# Editing a minibinder against a MerR-like DNA binding protein

An arginine sits on a strand of the target, a MerR-like DNA binding protein from Chelatococcus asaccharovorans, with acidic residues nearby. Across this site lies a 69-residue minibinder made of two helices. Every structure and binding outcome here is a computational prediction, not a measurement.

Target sequence: MTYSLREISRTLGLSIGRVEQWRSRDYIKPNPSGWTADDAVRLLVLHDLHEIGFNGSEISFAIDNLRGCNEFDGQYLVISGSPFMQEGPATFKLATHARVVDRDEVGALAADCGLVTIVNLGDVAARARKALTQ

Starting binder: ARTFEKRLASFLRGLEAQIKNFRRQMEEARARGASEEFIRRMVEAFVEVLRRYRRELERLVEAKRRAEQ

Predicted starting complex, target first:
């Protein structure tokens, strides 16, 4: 089952213009035949990260971990922040860590990284399924 | 409980994303005129990030070994 960009945006309660912007920025790349249920999960993750203040670079890096992912129950997206390194105009966030892991790995990643954001992908997938079946 | 193969594929996908992210940041730093000393510090920081990935992989392999016993 595939959807048009307009259909999936309306179904998920997302701005069509915003979803078009995310596609144009290559944060998400559906296949030519249309948007799938897995794309709906990725769109809701994008939305959630955007709403809590992640910038486009952080989002793009995080979503790269969701490309090709089709099993979300029991999985968590774990994103770390990083210290800035700066010299004149040059900056980077090198310690950023973004992984899709089972529940038993979340604690170890938090210990390795210190401060993390955790997205329960099973919960996001449940939201997407509910929206798509109504 | 996902299979080792699925966990490994997910790990490799994450590692690919991190290498892509580091390359982008490196290109940006050079385009903005970063010194070779700054670039060296970026590489050193990236090595520490890779050690975190190595630790994750080691845990994955150990979990597989235990499941086979």
């Amino acid at each position: 089952m595939t959807y048009s960009l307009r259909e999936i945006s309306r179904t998920l309660g997302l701005s069509i213009g915003r979803v078009e912007q995310w596609r144009s920025r290559d944060y998400i790349k559906p296949n030519p035949s249309g948007w799938t249920a897995d794309d709906a999960v990725r769109l809701l993750v994008l939305h959630d990260l955007h709403e809590i203040g992640f910038n486009g670079s952080e989002i793009s890096f995080a979503i790269d971990n969701l490309r090709g992912c089709n099993e979300f129950d029991g999985q968590y997206l774990v994103i770390s922040g990083s210290p800035f390194m700066q010299e004149g105009p040059a900056t980077f966030k090198l310690a950023t860590h973004a992984r899709v892991v089972d529940r038993d790995e979340v604690g170890a990643l938090a210990a390795d990284c210190g401060l993390v954001t955790i997205v329960n992908l099973g919960d996001v997938a449940a939201r997407a399924r509910k929206a798509l079946t109504q | 409980a996902r299979t080792f193969e699925k966990r490994l594929a997910s790990f490799l996908r994450g590692l690919e994303a991190q290498i892509k992210n580091f390359r982008r940041q490196m290109e940006e730093a050079r385009a903005r005129g970063a010194s070779e000393e700054f670039i060296r510090r970026m590489v050193e920081a990236f090595v520490e990030v890779l050690r975190r990935y190595r630790r994750e992989l080691e845990r994955l392999v150990e979990a597989k070994r235990r499941a086979e016993q």

That arginine is the target's R99. All edits are to the binder, and the residues they are said to contact belong to the target. Each candidate is compared with the parent sequence, the best design so far, and its edits carry forward only if it becomes the new parent.

## 1. S10G

S10, in the first helix, hydrogen-bonds to the backbone of V100 and, through its own backbone, to R99. Could S10G boost predicted affinity?

No, binding likely stays level, and the parent sequence stands. Glycine keeps the backbone bond to R99 but has no hydroxyl for V100, so that bond appears dispensable.

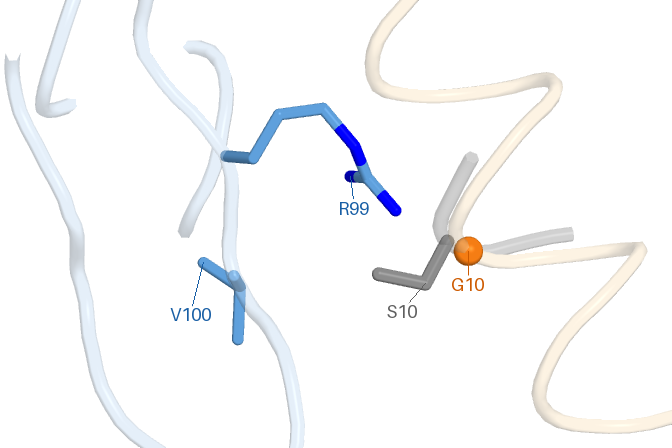
S10G beside target R99 and V100, with the old side chain gray, the new one orange and target residues blue. These views use one predicted model apiece and draw its polar contacts as dashes; the text goes by what most predictions agree on, which may be fewer bonds.

## 2. E56L

E56, in the second helix, forms a salt bridge with R99 while lying near the like-charged E105. Does E56L retain, exceed or fall short of the parent's predicted binding?

It falls far short. Leucine packs against H97 and L109 but cannot pair with R99. An acid facing the arginine seems worth more than hydrophobic contact, even with another acid nearby.

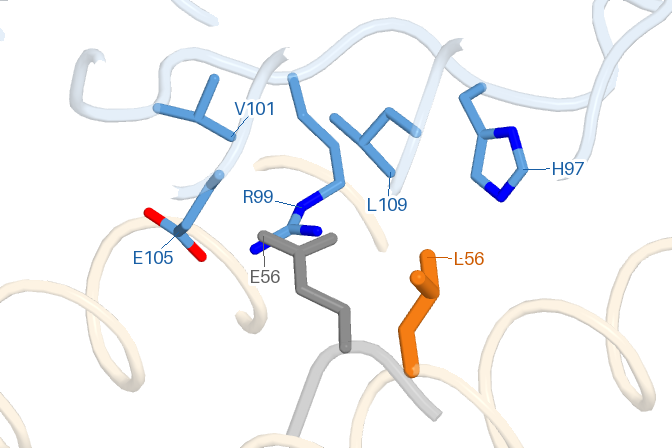
E56L with target H97, R99, E105 and L109.

## 3. A45N

A45, in the second helix, rests against L94. Is A45N bad news for modelled binding?

No, it is good news, and this candidate becomes the parent sequence. Asparagine still rests on L94, while the binder's S10 and F11 gain contacts with R99 and its R59 loses the salt bridge to E105. The local contacts do not explain the gain, though a small shift in the binder's seating might.

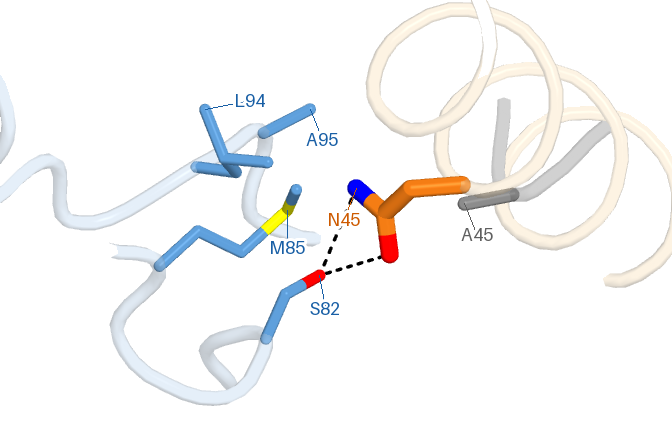
A45N with target M85, L94 and A95.

## 4. G14A, S35F and Y53H

G14 grazes R99, S35 in the loop between the helices hydrogen-bonds to E87, and Y53 lies against H97 and R99. Do G14A, S35F and Y53H leave predicted binding intact?

No, they impair it severely. A14 now meets R99, F35 keeps only a backbone bond to E87, and H53 touches H97 but not R99. Losing the serine hydroxyl or the tyrosine's reach could be responsible, but the edits cannot be separated.

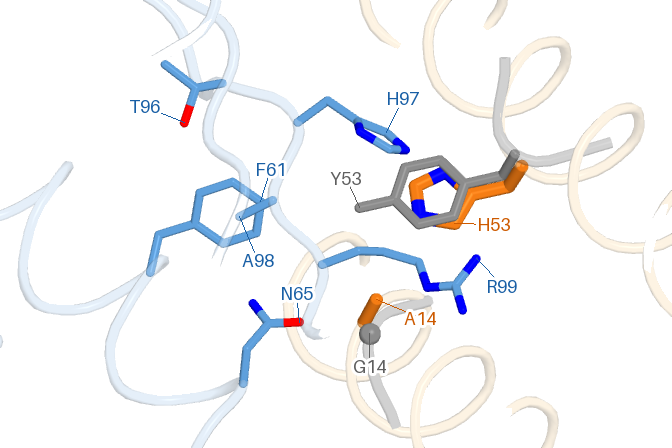
Y53H and G14A with target N65, H97, A98 and R99.

## 5. K6E, V49T and Y53E

K6 pairs with E71, V49 brushes the A95–H97 stretch, and Y53 covers H97 and R99. Could K6E, V49T and Y53E strengthen binding?

No, they likely reduce it greatly. E6 has no steady partner, T49 only skims A95, and E53 hydrogen-bonds to H97 but leaves R99. Putting an acid opposite E71 and removing the aromatic ring are both plausible costs.

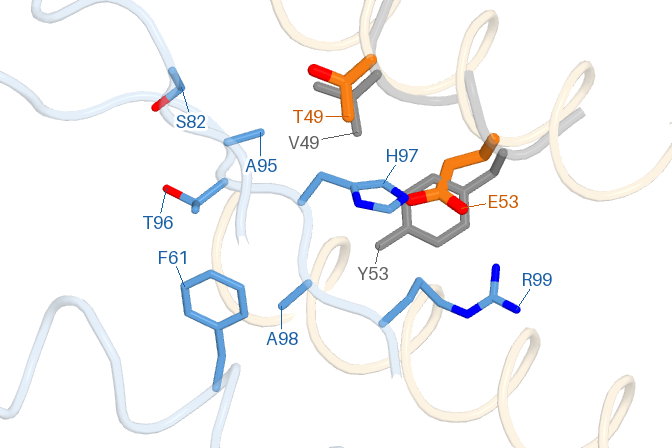
Y53E and V49T with target A95, T96, H97 and R99.

## 6. R7Y and R32V

In the first helix, R7 forms salt bridges with D102 and D104, and R32 leans on F92. How does a candidate with R7Y and R32V compare with the parent sequence?

Its predicted binding falls well short. V32 still meets F92, but Y7 merely packs on E105, and the binder's R2 also loses its salt bridge to D102. Uncharged tyrosine probably suits this acidic patch poorly, although R32V may contribute.

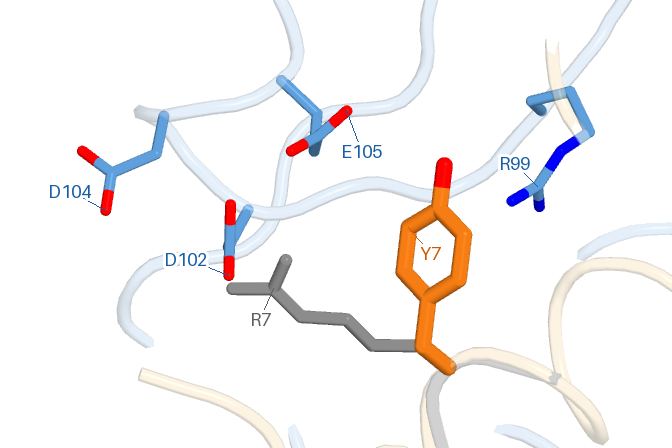
R7Y with target D102, D104 and E105.

## 7. R7K and R13Q

R7 reaches D102 and D104, while R13 hydrogen-bonds to the backbone of N65. Are R7K and R13Q bad news for binding?

Yes, the prediction is weaker. K7 pairs with D102 alone, and Q13 only grazes R67. Lysine keeps the charge, but arginine's broad guanidinium group may be better at spanning neighbouring acids. Either edit could be behind the decline.

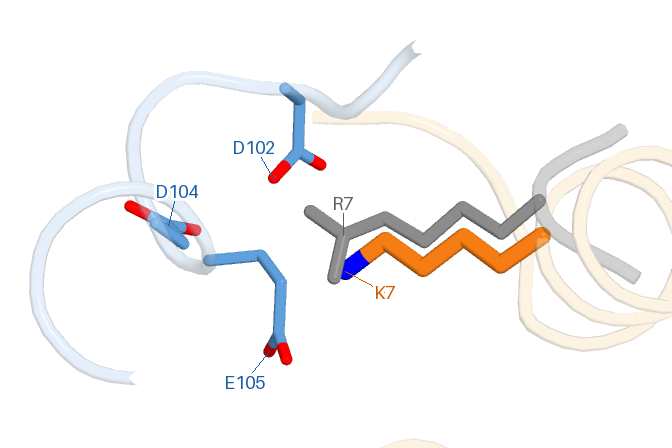
R7K with target D102, D104 and E105.

## 8. R2I and R13Y

R2, near the binder's N-terminus, hydrogen-bonds to Q75 and forms a salt bridge with D102. R13 bonds to the N65 backbone. Does binding survive R2I and R13Y unharmed?

No, it is predicted to drop sharply. Y13 finds contacts with N65 and G68, but I2 scarcely reaches Q75, and the binder's R7 loses D104. A short hydrophobic side chain at position 2 plausibly loosens this whole polar corner.

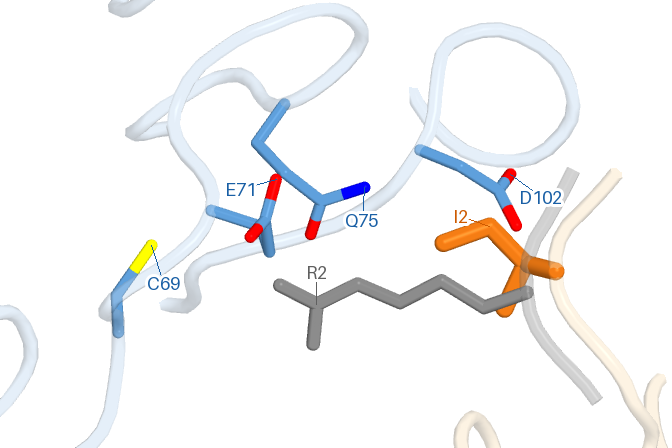
R2I with target E71, Q75 and D102.

## 9. N21Q

N21, midway along the first helix, sits against the ring of F61. Could N21Q raise affinity?

No, it likely lowers it. Glutamine keeps F61, adds packing on A95 and hydrogen-bonds to the T96 backbone. These contacts do not explain the loss, a reminder that touching more of the target need not help.

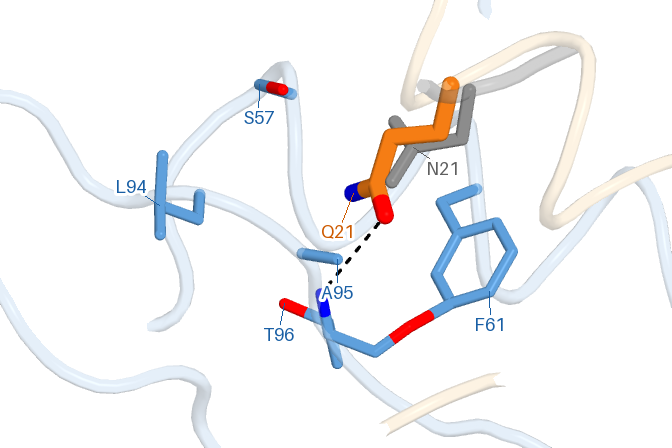
N21Q with target F61, A95 and T96.

## 10. Q25E, N45A and V49F

Q25 hydrogen-bonds to the K93 backbone, N45 lies on L94, and V49 lightly touches A95–H97. Do Q25E, N45A and V49F together match, beat or trail the parent sequence?

They trail it badly in predicted binding. E25 loses the backbone bond, A45 stays on L94, and F49 packs on A95 and H97. Reverting position 45 undoes an earlier gain, and glutamate cannot donate a hydrogen bond as glutamine does, so the bulky phenylalanine need not be the cause.

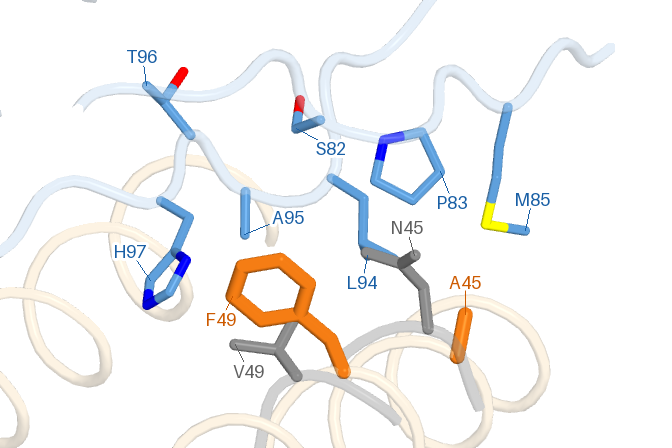
V49F and N45A with target L94, A95, T96 and H97.

## 11. N21Y and R52D

N21 rests on F61, and R52 in the second helix just reaches H97, D112 and C113. Are N21Y and R52D bad news?

Yes, modelled binding weakens. Y21 spreads over S57, F61, L94 and A95, and D52 meets H97, but the binder's R55 loses its salt bridge to D112. An added acid near D112 may be unwelcome, or position 21 may again be too large.

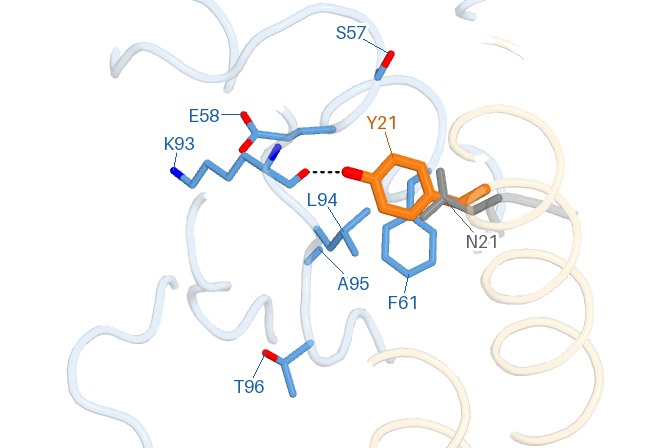
N21Y with target S57, F61, L94 and A95.

## 12. R2M

R2 engages Q75 and D102. Does R2M, on its own, leave binding intact?

No, it is predicted to impair it. Methionine packs on Q75 but loses the hydrogen bonds and salt bridge, and the binder's R7 lets go of D104. This isolated edit suggests that arginine's charge and hydrogen bonding matter here, beyond its length.

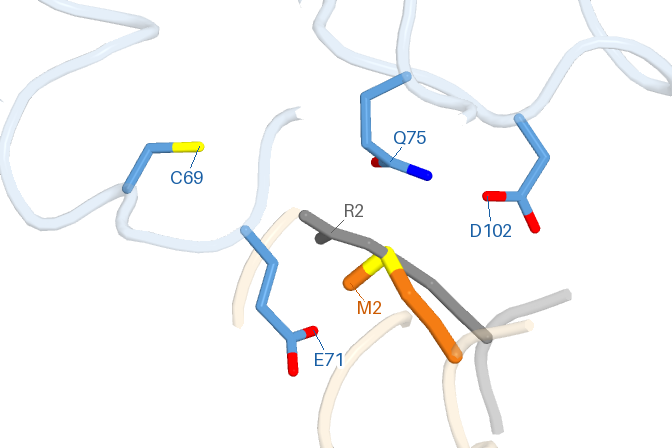
R2M with target E71, Q75 and D102.

## 13. R32E and F38M

R32 leans on F92, while F38, early in the second helix, covers M85, Q86, E87 and F92. Could R32E and F38M boost binding?

Yes, they likely do, and both enter the parent sequence. E32 hardly touches the target, M38 keeps M85, E87 and F92, and the binder's A34 settles onto F92. Flexible methionine may fit this surface more easily than a rigid ring, though neither edit can be credited alone.

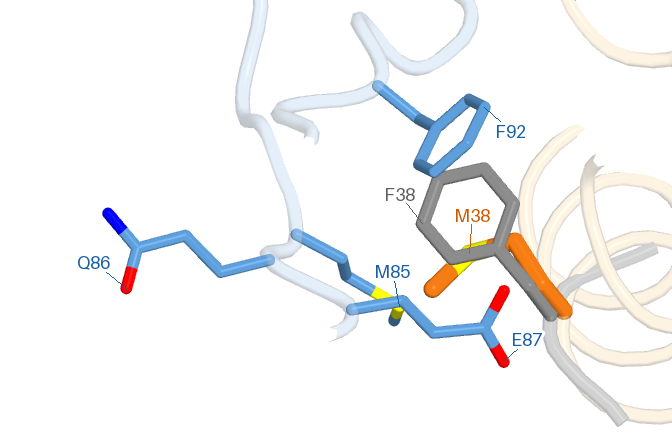
F38M with target M85, Q86, E87 and F92.

## 14. A34F and S35Q

In the connecting loop, A34 touches F92 and S35 hydrogen-bonds to E87. Where do A34F and S35Q leave predicted binding relative to the parent sequence?

They leave it far below. F34 packs on A90 and F92, but Q35 has no lasting contact, and the binder's Q25 loses its bonds to the L94 and A95 backbone. Larger residues may dislodge a loop that serine had tethered to E87.

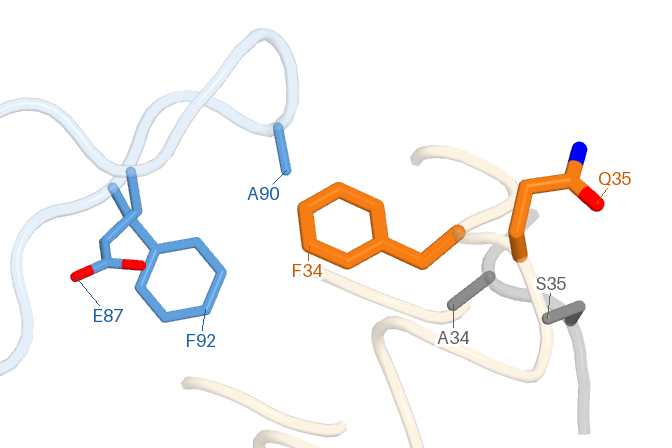
A34F and S35Q with target E87, A90 and F92.

## 15. R2M, R13Q and N21Q

R2 holds Q75 and D102, R13 now skims R67 and G68, and N21 meets F61. Do R2M, R13Q and N21Q spell trouble for binding?

Yes, it is expected to weaken. Q13 and Q21 bond to the backbone of D64 and T96 respectively, but M2 loses D102. R2M and N21Q were each unfavorable alone, so the result says little about R13Q.

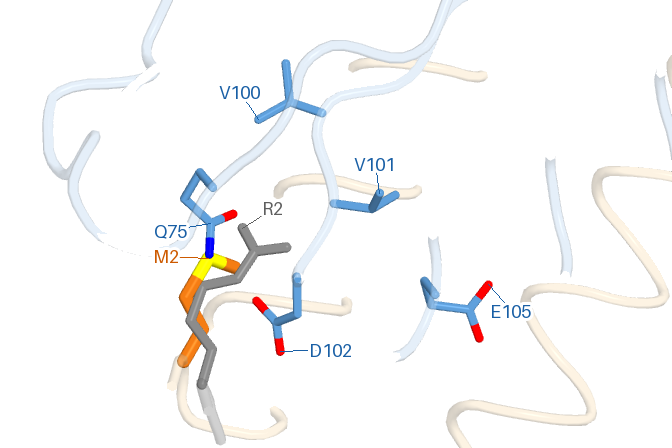
R2M with target Q75, V100, D102 and E105.

## 16. F11L and R13Q

F11, in the first helix, packs against R99, and R13 lightly touches R67 and G68. Do F11L and R13Q leave predicted binding intact?

Yes, it is essentially untouched, and the parent sequence stays. Leucine also packs on R99, and Q13 bonds to the R67 backbone. Both positions appear tolerant, which points toward R7K as the costly edit in candidate 7.

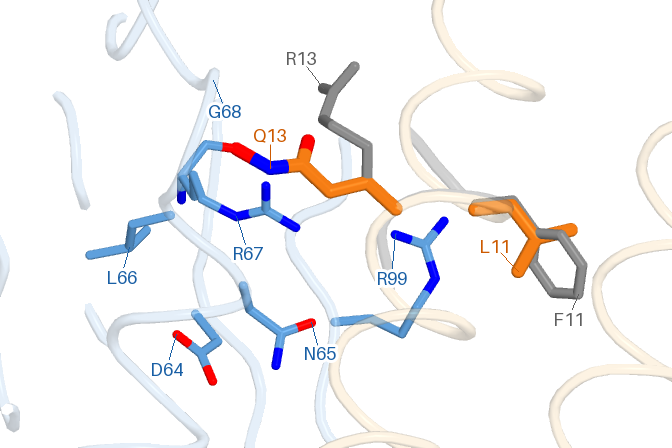
R13Q and F11L with target D64, R67, G68 and R99.

## 17. N21D, F22M and R59M

N21 sits on F61, F22 grazes A95, and R59 in the second helix packs on A108 and pairs with D112. Could N21D, F22M and R59M improve affinity?

No, they likely cut it steeply. Each new residue keeps its packing or light contact, but M59 cannot form the salt bridge. That loss may matter, as may placing a charged aspartate against the nonpolar F61.

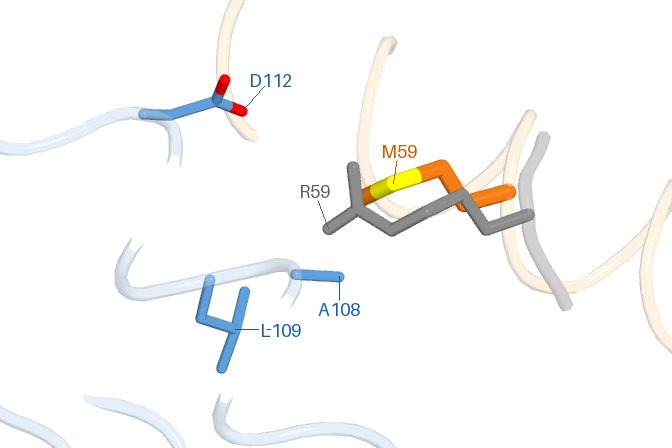
R59M with target A108, L109 and D112.

## 18. A1M, R13Q and E56D

A1 just touches D102, R13 skims R67 and G68, and E56 pairs with R99 near E105. Do A1M, R13Q and E56D retain, exceed or fall short of the parent's predicted binding?

They exceed it, and all are carried forward. M1 packs on D102 and D104, while Q13 bonds to the D64 backbone and lies against R67. D56 keeps the R99 salt bridge and adds a hydrogen bond to H97, though it now sits near the like-charged D112. The shorter acid may fit better, but the credit belongs to the set.

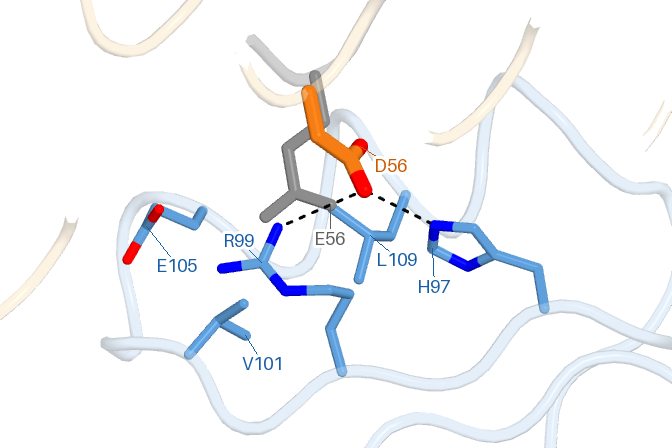
E56D with target H97, R99, E105 and L109.

## The resulting design

Candidate 18 is the best overall, carrying A1M, R13Q, R32E, F38M, A45N and E56D. Its interface is modelled with confidence, and its predicted binding is far better than the starting design's.

Final binder: MRTFEKRLASFLQGLEAQIKNFRRQMEEARAEGASEEMIRRMVENFVEVLRRYRRDLERLVEAKRRAEQ

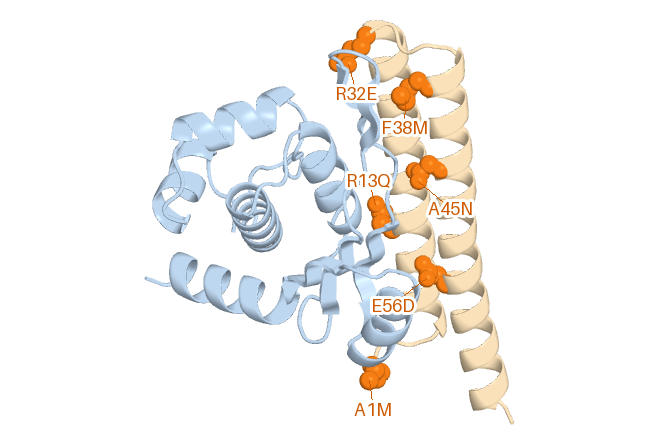
The final complex, with the target pale blue, the binder pale orange and side chains that differ from the start as orange spheres.

## What this target wants

The predictions favor matching the target's charges. Binder positions 2 and 7 do best as arginines facing the acidic patch around D102, and position 56 as an acid facing R99. The best design also keeps K6 opposite E71, and R55 and R59 near D112, though none of these is tested alone.

Along the target's K93–R99 stretch, the models favor polar side chains that can bond to exposed backbone: Q18, Q25, N45 and Y53, whose ring also covers H97 and R99. Position 21 does best as asparagine against F61. At the binder's turn, the preferred combination has small A34 on F92, S35 bonded to E87, and M38 over M85 and F92, accompanied by E32. Positions 10, 11 and 13 appear to allow some freedom.

The predictions argue against trading salt bridges for hydrophobic packing, enlarging position 21 or putting bulky residues in the loop. Several candidates gain contacts and still lose predicted affinity, so the kind of contact seems to matter more than the amount.